Scientist: The target is SSCRP protein from Trichophyton: MRFFLASLLLAAAALVSADSGDKIGTLHTDRNCEPEGIDLFDNECTPNPGGSINLAVAGAVCYGFPDEACNEPTTTPDGVQFNNGCDSLDGLEGGDHFLKCFGGN

The starting minibinder is: QKLTSKDVRIFRRLARPIKEINPELAKKVQRIFFASENMEAVIKELKISAEDFSEEERELVEKFIEKMEEELQ

A model of the two together, with the target as the first chain:
Amino acid sequence: MRFFLASLLLAAAALVSADSGDKIGTLHTDRNCEPEGIDLFDNECTPNPGGSINLAVAGAVCYGFPDEACNEPTTTPDGVQFNNGCDSLDGLEGGDHFLKCFGGN
Amino acid sequence: QKLTSKDVRIFRRLARPIKEINPELAKKVQRIFFASENMEAVIKELKISAEDFSEEERELVEKFIEKMEEELQ
């Protein structure tokens, strides 16, 4: 981890509860992650723009929700896996107005 | 403390057998998981909800709770 001091070291320095709220990427209405996107934070219920996701971390699992509290998932318990970089949000159902993502894998 | 990606990985692994046997129960468990503040709250709510489950549903959920509690240790 010391070799990455100039990057995402907030996780290492913040042994105290840095998981939720870490920025893990951006969401876009465009399918190719064209600017501008909205910031995507770990474990934060976020409006689903429906186009693409640009992950800054190695991977994340996302779940889709129709509700703004992200309490009623429509995605299966397995979730939808995304990898680092730009990928489409087509794996989430089109009726899901919100999403939550969990990085770190 | 909020749910973490570790908590989600645990949930995904432990919920899979339930999904295969009883998809409706898996949906109930999943709803409780995402509606809860943290893993302690998930377990507490599942124990309360299990009072209304059938014997077969209760066996599946109690095994799930047991495995979840092991992961918190």

Where do they meet?

Colleague: Two binder helices cover the target's strand residues Val61, Tyr63, Phe65 and Phe102 and its loop from Asn71 to Asp78. Every structure and outcome here is computed, not measured.

Scientist: Substitutions always refer to the binder. What about Phe11Leu + Phe34Leu? Phe11 rests on the target's Pro77, and Phe34 on Tyr63, Phe65, Pro73 and Phe102.

Colleague: The design ranks far below the start, with no reliable binding geometry. Smaller, branched side chains may fit poorly, though either substitution could be responsible.

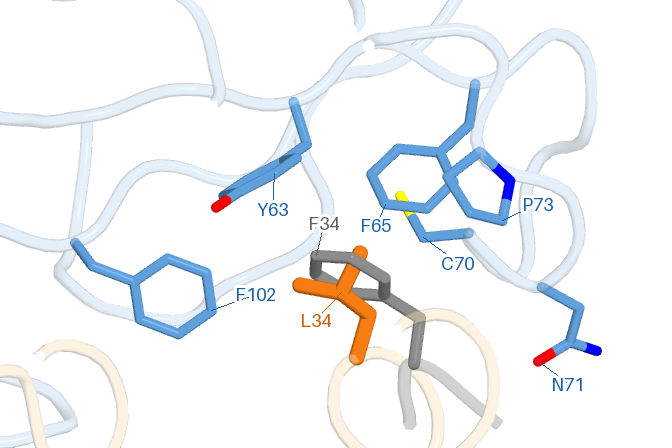
Phe34Leu near the target's Tyr63, Phe65 and Phe102, with the old side chain gray, the new one orange and target residues blue. Only one of the repeated predictions is pictured each time, with dashes for its possible hydrogen bonds; only those that persist from model to model count as bonds in the text.

Scientist: And Arg12Trp + Lys19Val? Arg12 touches the target's Val61 and Asp78, hydrogen-bonding to the latter's backbone; Lys19 forms a salt bridge with Asp78.

Colleague: It is predicted to bind more weakly. Trp12 hydrogen-bonds to Tyr63 and the Pro77 backbone, and Val19 touches Pro77, but Phe11 loses that proline. Removing positive charge around Asp78 may outweigh the gains.

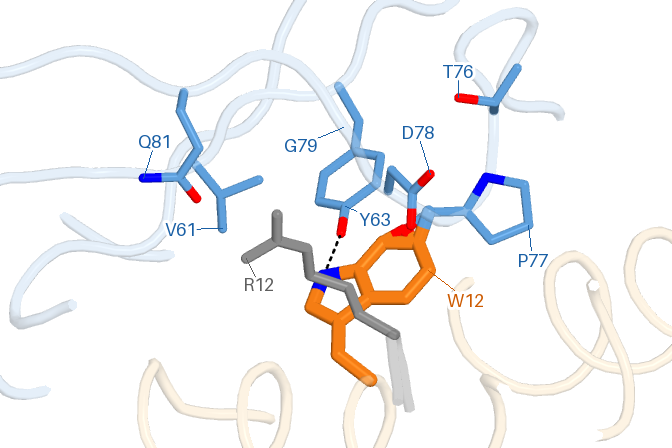
Arg12Trp beside the target's Tyr63, Pro77 and Asp78.

Scientist: Lys2Leu + Arg12Tyr? This replaces the same arginine, plus a lysine that grazes the target's Ser20 and Asn43.

Colleague: That ranks much lower, and its placement is uncertain. Losing Arg12's hold on Asp78 is a plausible, unisolated cause.

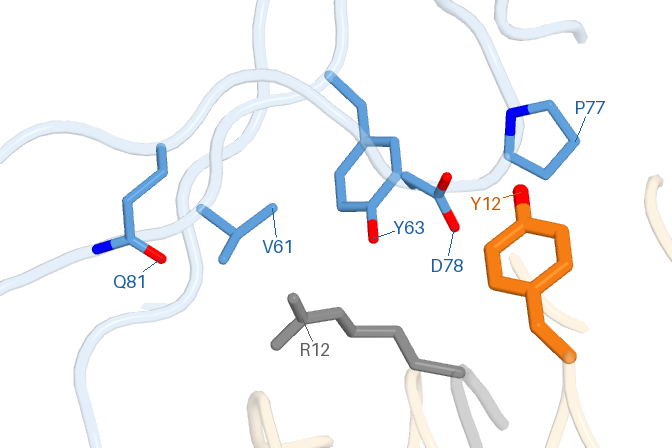
Arg12Tyr near the target's Val61, Tyr63 and Asp78.

Scientist: Lys27Gln + Gln30Leu, on the second helix? Lys27 has no stable partner; Gln30 touches the target's Pro73 and Pro77 and hydrogen-bonds to the Thr75 backbone.

Colleague: The modelled interaction gets much stronger, making this the parent, the design that later substitutions build on. Gln27 hydrogen-bonds to the Pro73 and Thr75 backbones, while Leu30 nestles against Tyr63 and both prolines. The pair seems to divide the work, one satisfying polar backbone groups and the other covering nonpolar rings.

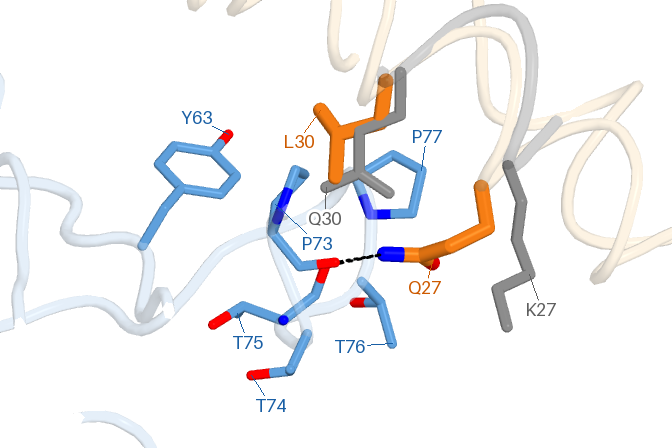
Lys27Gln + Gln30Leu beside the target's Tyr63, Pro73, Thr75 and Pro77.

Scientist: Phe34Tyr? In this parent, Phe34 also reaches the target's Lys100.

Colleague: It is predicted to be strongly deleterious, leaving no dependable pose. The added hydroxyl may be crowded or poorly satisfied in this largely aromatic pocket.

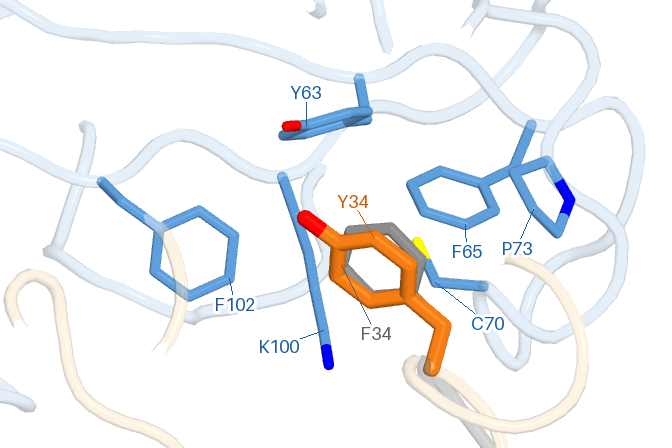
Phe34Tyr among the target's Tyr63, Phe65, Lys100 and Phe102.

Scientist: What about Arg12Ser + Phe34Tyr, changing both the Asp78 contact and that pocket?

Colleague: It ranks far below the parent, with no trustworthy placement. Tyrosine alone already does that, so serine's effect is unknown.

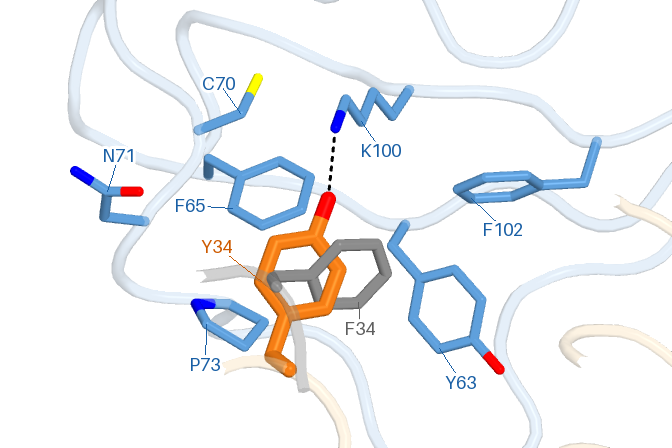
Phe34Tyr near the target's Tyr63, Phe65 and Phe102.

Scientist: Phe34Lys, putting a flexible, charged chain where the ring meets the target's aromatics?

Colleague: This is expected to be a much weaker binder, without a settled pose. Burying a charge near the target's Lys100 is probably costly.

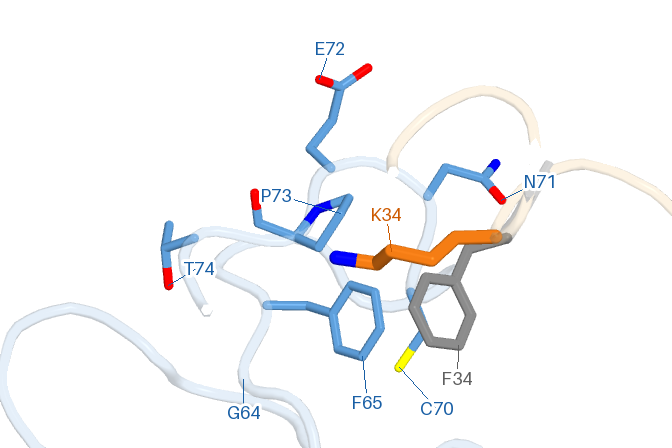
Phe34Lys, laid onto the parent's pose, near the target's Phe65, Cys70 and Pro73.

Scientist: And the opposite charge in that pocket, Phe34Asp?

Colleague: It also ranks much lower and cannot be placed reliably. Despite the nearby Lys100, a short carboxylate would likely shed water while leaving the aromatics uncovered.

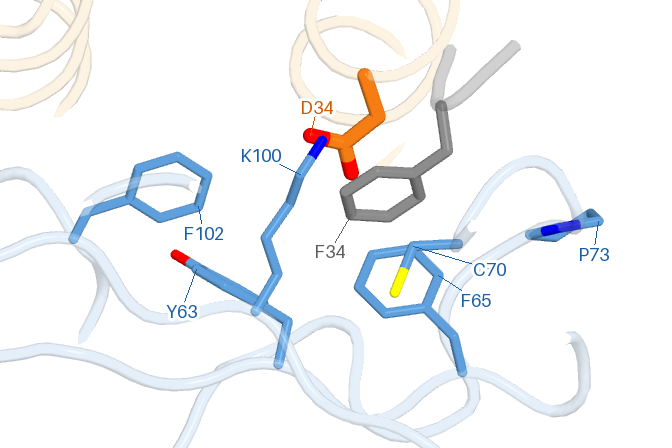
Phe34Asp near the target's Tyr63, Phe65, Lys100 and Phe102.

Scientist: Leu30His + Ala35His? Leu30 contacts the target's Tyr63, Pro73 and Pro77; Ala35 just brushes Asn71.

Colleague: The modelled interaction gets far weaker, and the geometry is unresolved. A polar ring may suit leucine's nonpolar niche poorly, or His35 may crowd the loop.

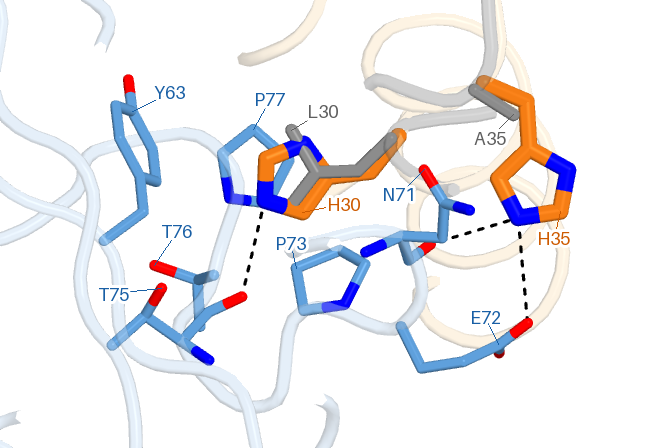
Leu30His + Ala35His near the target's Tyr63, Asn71, Pro73 and Pro77.

Scientist: Arg31Lys + Phe34Tyr? Besides the pocket ring, this replaces an arginine that touches the target's Pro73 and forms a salt bridge with Glu72.

Colleague: It ranks much lower. Lys31 keeps both interactions, while Tyr34 stays in the pocket but loses Pro73. Given its result alone, tyrosine is the likelier cause.

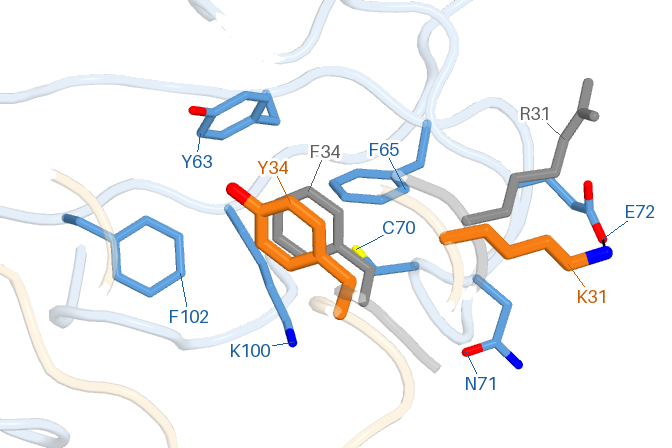
Arg31Lys + Phe34Tyr near the target's Tyr63, Phe65, Glu72 and Phe102.

Scientist: Leu30Lys, at the contact with the target's Tyr63 and two prolines?

Colleague: It is predicted to bind far more weakly, with no convincing pose. Those rings probably cannot compensate for pulling a charged group out of water.

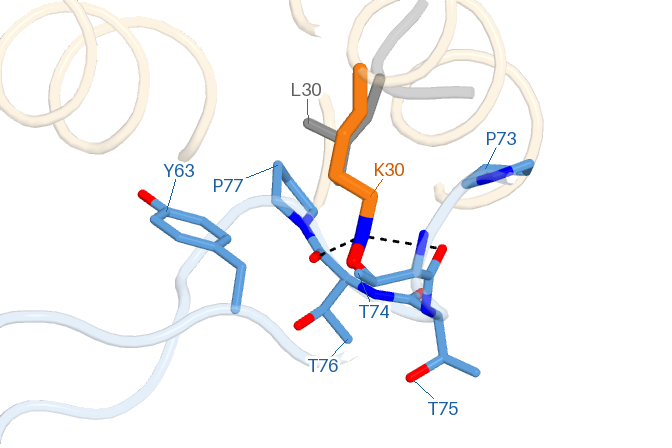
Leu30Lys near the target's Tyr63, Pro73 and Pro77.

Scientist: Gln27Arg + Leu30Met? That changes the glutamine bonded to the target's loop backbone and the leucine beside it.

Colleague: The design ranks lower. Met30 keeps leucine's partners and adds Thr76, but Arg27 finds no lasting contact, and Arg31 leaves Pro73. The lost hydrogen bonds may matter, though methionine is not tested separately.

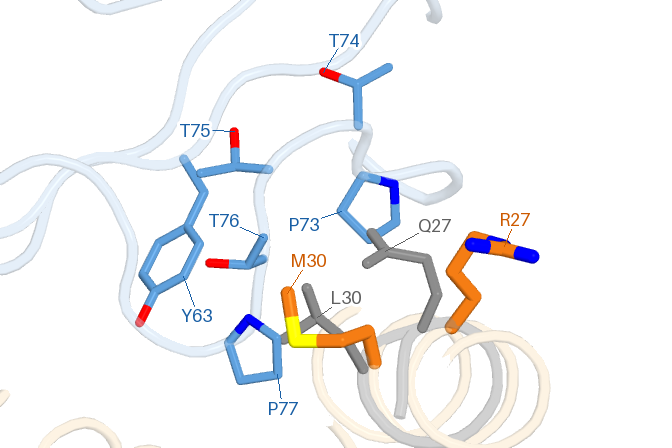
Gln27Arg + Leu30Met beside the target's Pro73, Thr75, Thr76 and Pro77.

Scientist: Ser5His + Gln27His? Ser5 hydrogen-bonds to the target's Asp42 and Gly103 backbone, and Gln27 to the Pro73 and Thr75 backbones.

Colleague: Together they are predicted to be strongly deleterious. His5 leans on Phe102, and His27 only skims Pro73 and Thr74. Both positions lose their hydrogen bonds, which likely explains the drop.

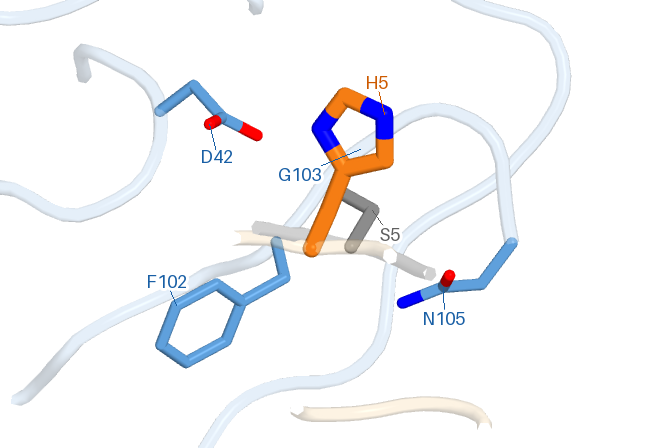
Ser5His near the target's Asp42, Phe102 and Gly103.

Scientist: Leu3Ile + Ala35Ser? Leu3's backbone hydrogen-bonds to the target's Asn43, and Ala35 has only glancing contact with Asn71.

Colleague: This is expected to be a stronger binder and becomes the parent. Ile3 keeps the backbone bond, while Ser35 gains one to the Asn71 backbone. A small hydroxyl may suit that edge, but neither substitution is isolated.

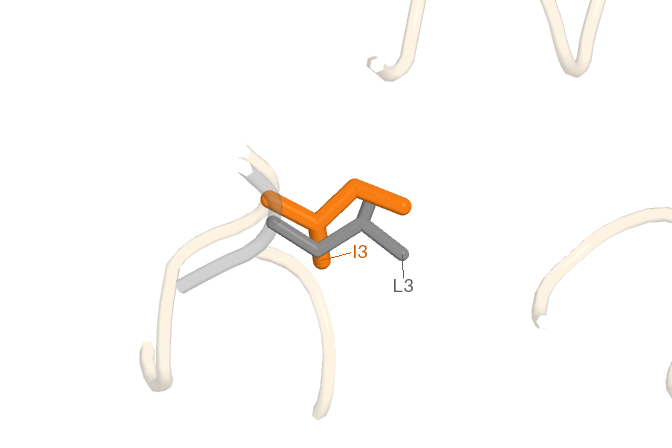
Leu3Ile, with no target residue close enough to be drawn.

Scientist: Phe34Met? The ring still touches the target's Tyr63, Phe65, Pro73, Lys100 and Phe102.

Colleague: It is predicted to bind more tightly and is carried forward. Met34 keeps the aromatic partners but releases Pro73 and Lys100. Elsewhere, Ile3 reaches Phe102, and Ser5 trades its hydrogen bonds for one to the Gly104 backbone. An unbranched, flexible, nonpolar chain may let the binder settle better.

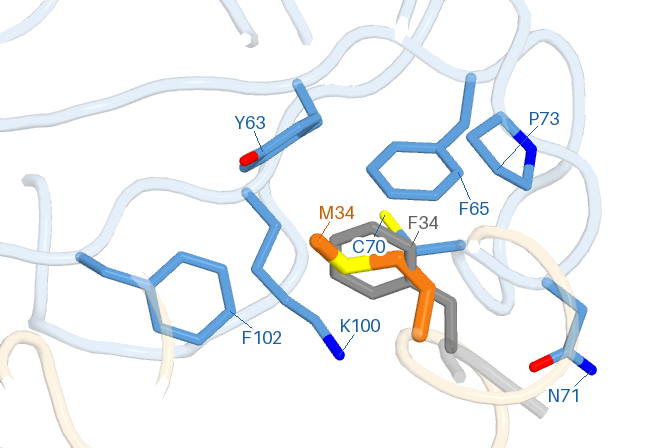
Phe34Met among the target's Tyr63, Phe65 and Phe102.

Scientist: Lys19Asn? Lys19 lies against the target's Pro77 and forms a salt bridge with Asp78.

Colleague: It is predicted to be neutral, so the parent stays. Asn19 keeps Pro77 without the salt bridge, and Met34 picks up Pro73. That bridge seems dispensable, perhaps because the binder's Arg12 and Arg16 also engage Asp78.

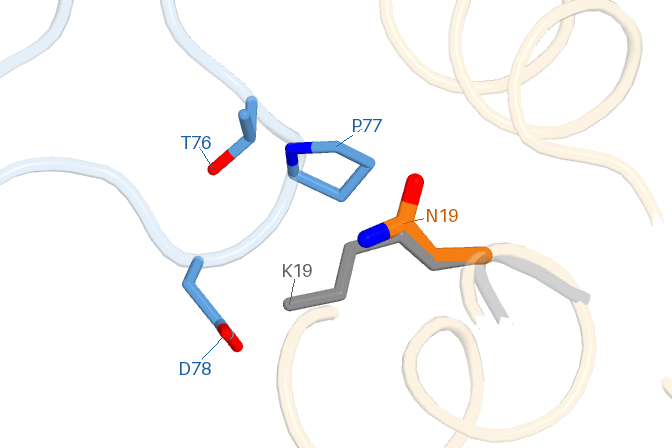
Lys19Asn beside the target's Thr76, Pro77 and Asp78.

Scientist: Which design is best overall?

Colleague: The one carrying Leu3Ile + Lys27Gln + Gln30Leu + Phe34Met + Ala35Ser. It ranks far above the start, with a confidently predicted interface: QKITSKDVRIFRRLARPIKEINPELAQKVLRIFMSSENMEAVIKELKISAEDFSEEERELVEKFIEKMEEELQ

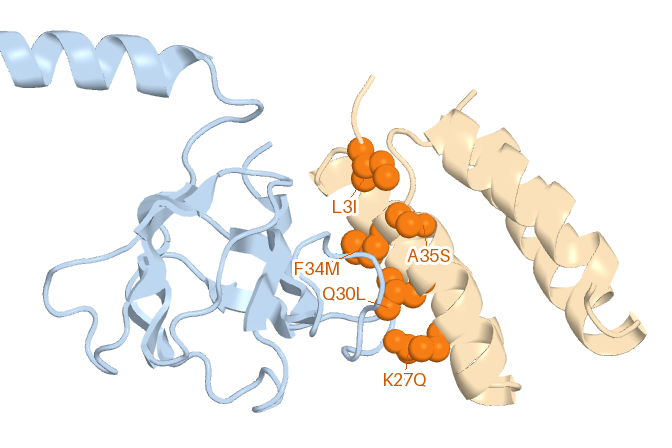
The final complex, with the target pale blue, the binder pale orange and side chains that differ from the start as orange spheres.

Scientist: What does this target want from a binder?

Colleague: The predictions favor a nonpolar center: methionine, or next best phenylalanine, at binder position 34 against the target's Tyr63, Phe65 and Phe102, and leucine at 30 against Tyr63, Pro73 and Pro77. They disfavor tyrosine or either charge at 34, and lysine at 30.

Around that center they favor hydrogen bonds to the target's backbone, from Gln27 to Pro73 and Thr75, Arg12 to Asp78, and Ser5 near Gly103 and Gly104. Rings at those binder positions appear only in lower-ranking designs, though always alongside another substitution. Ile3 + Ser35 is favored as a pair, while position 19 can do without its charge.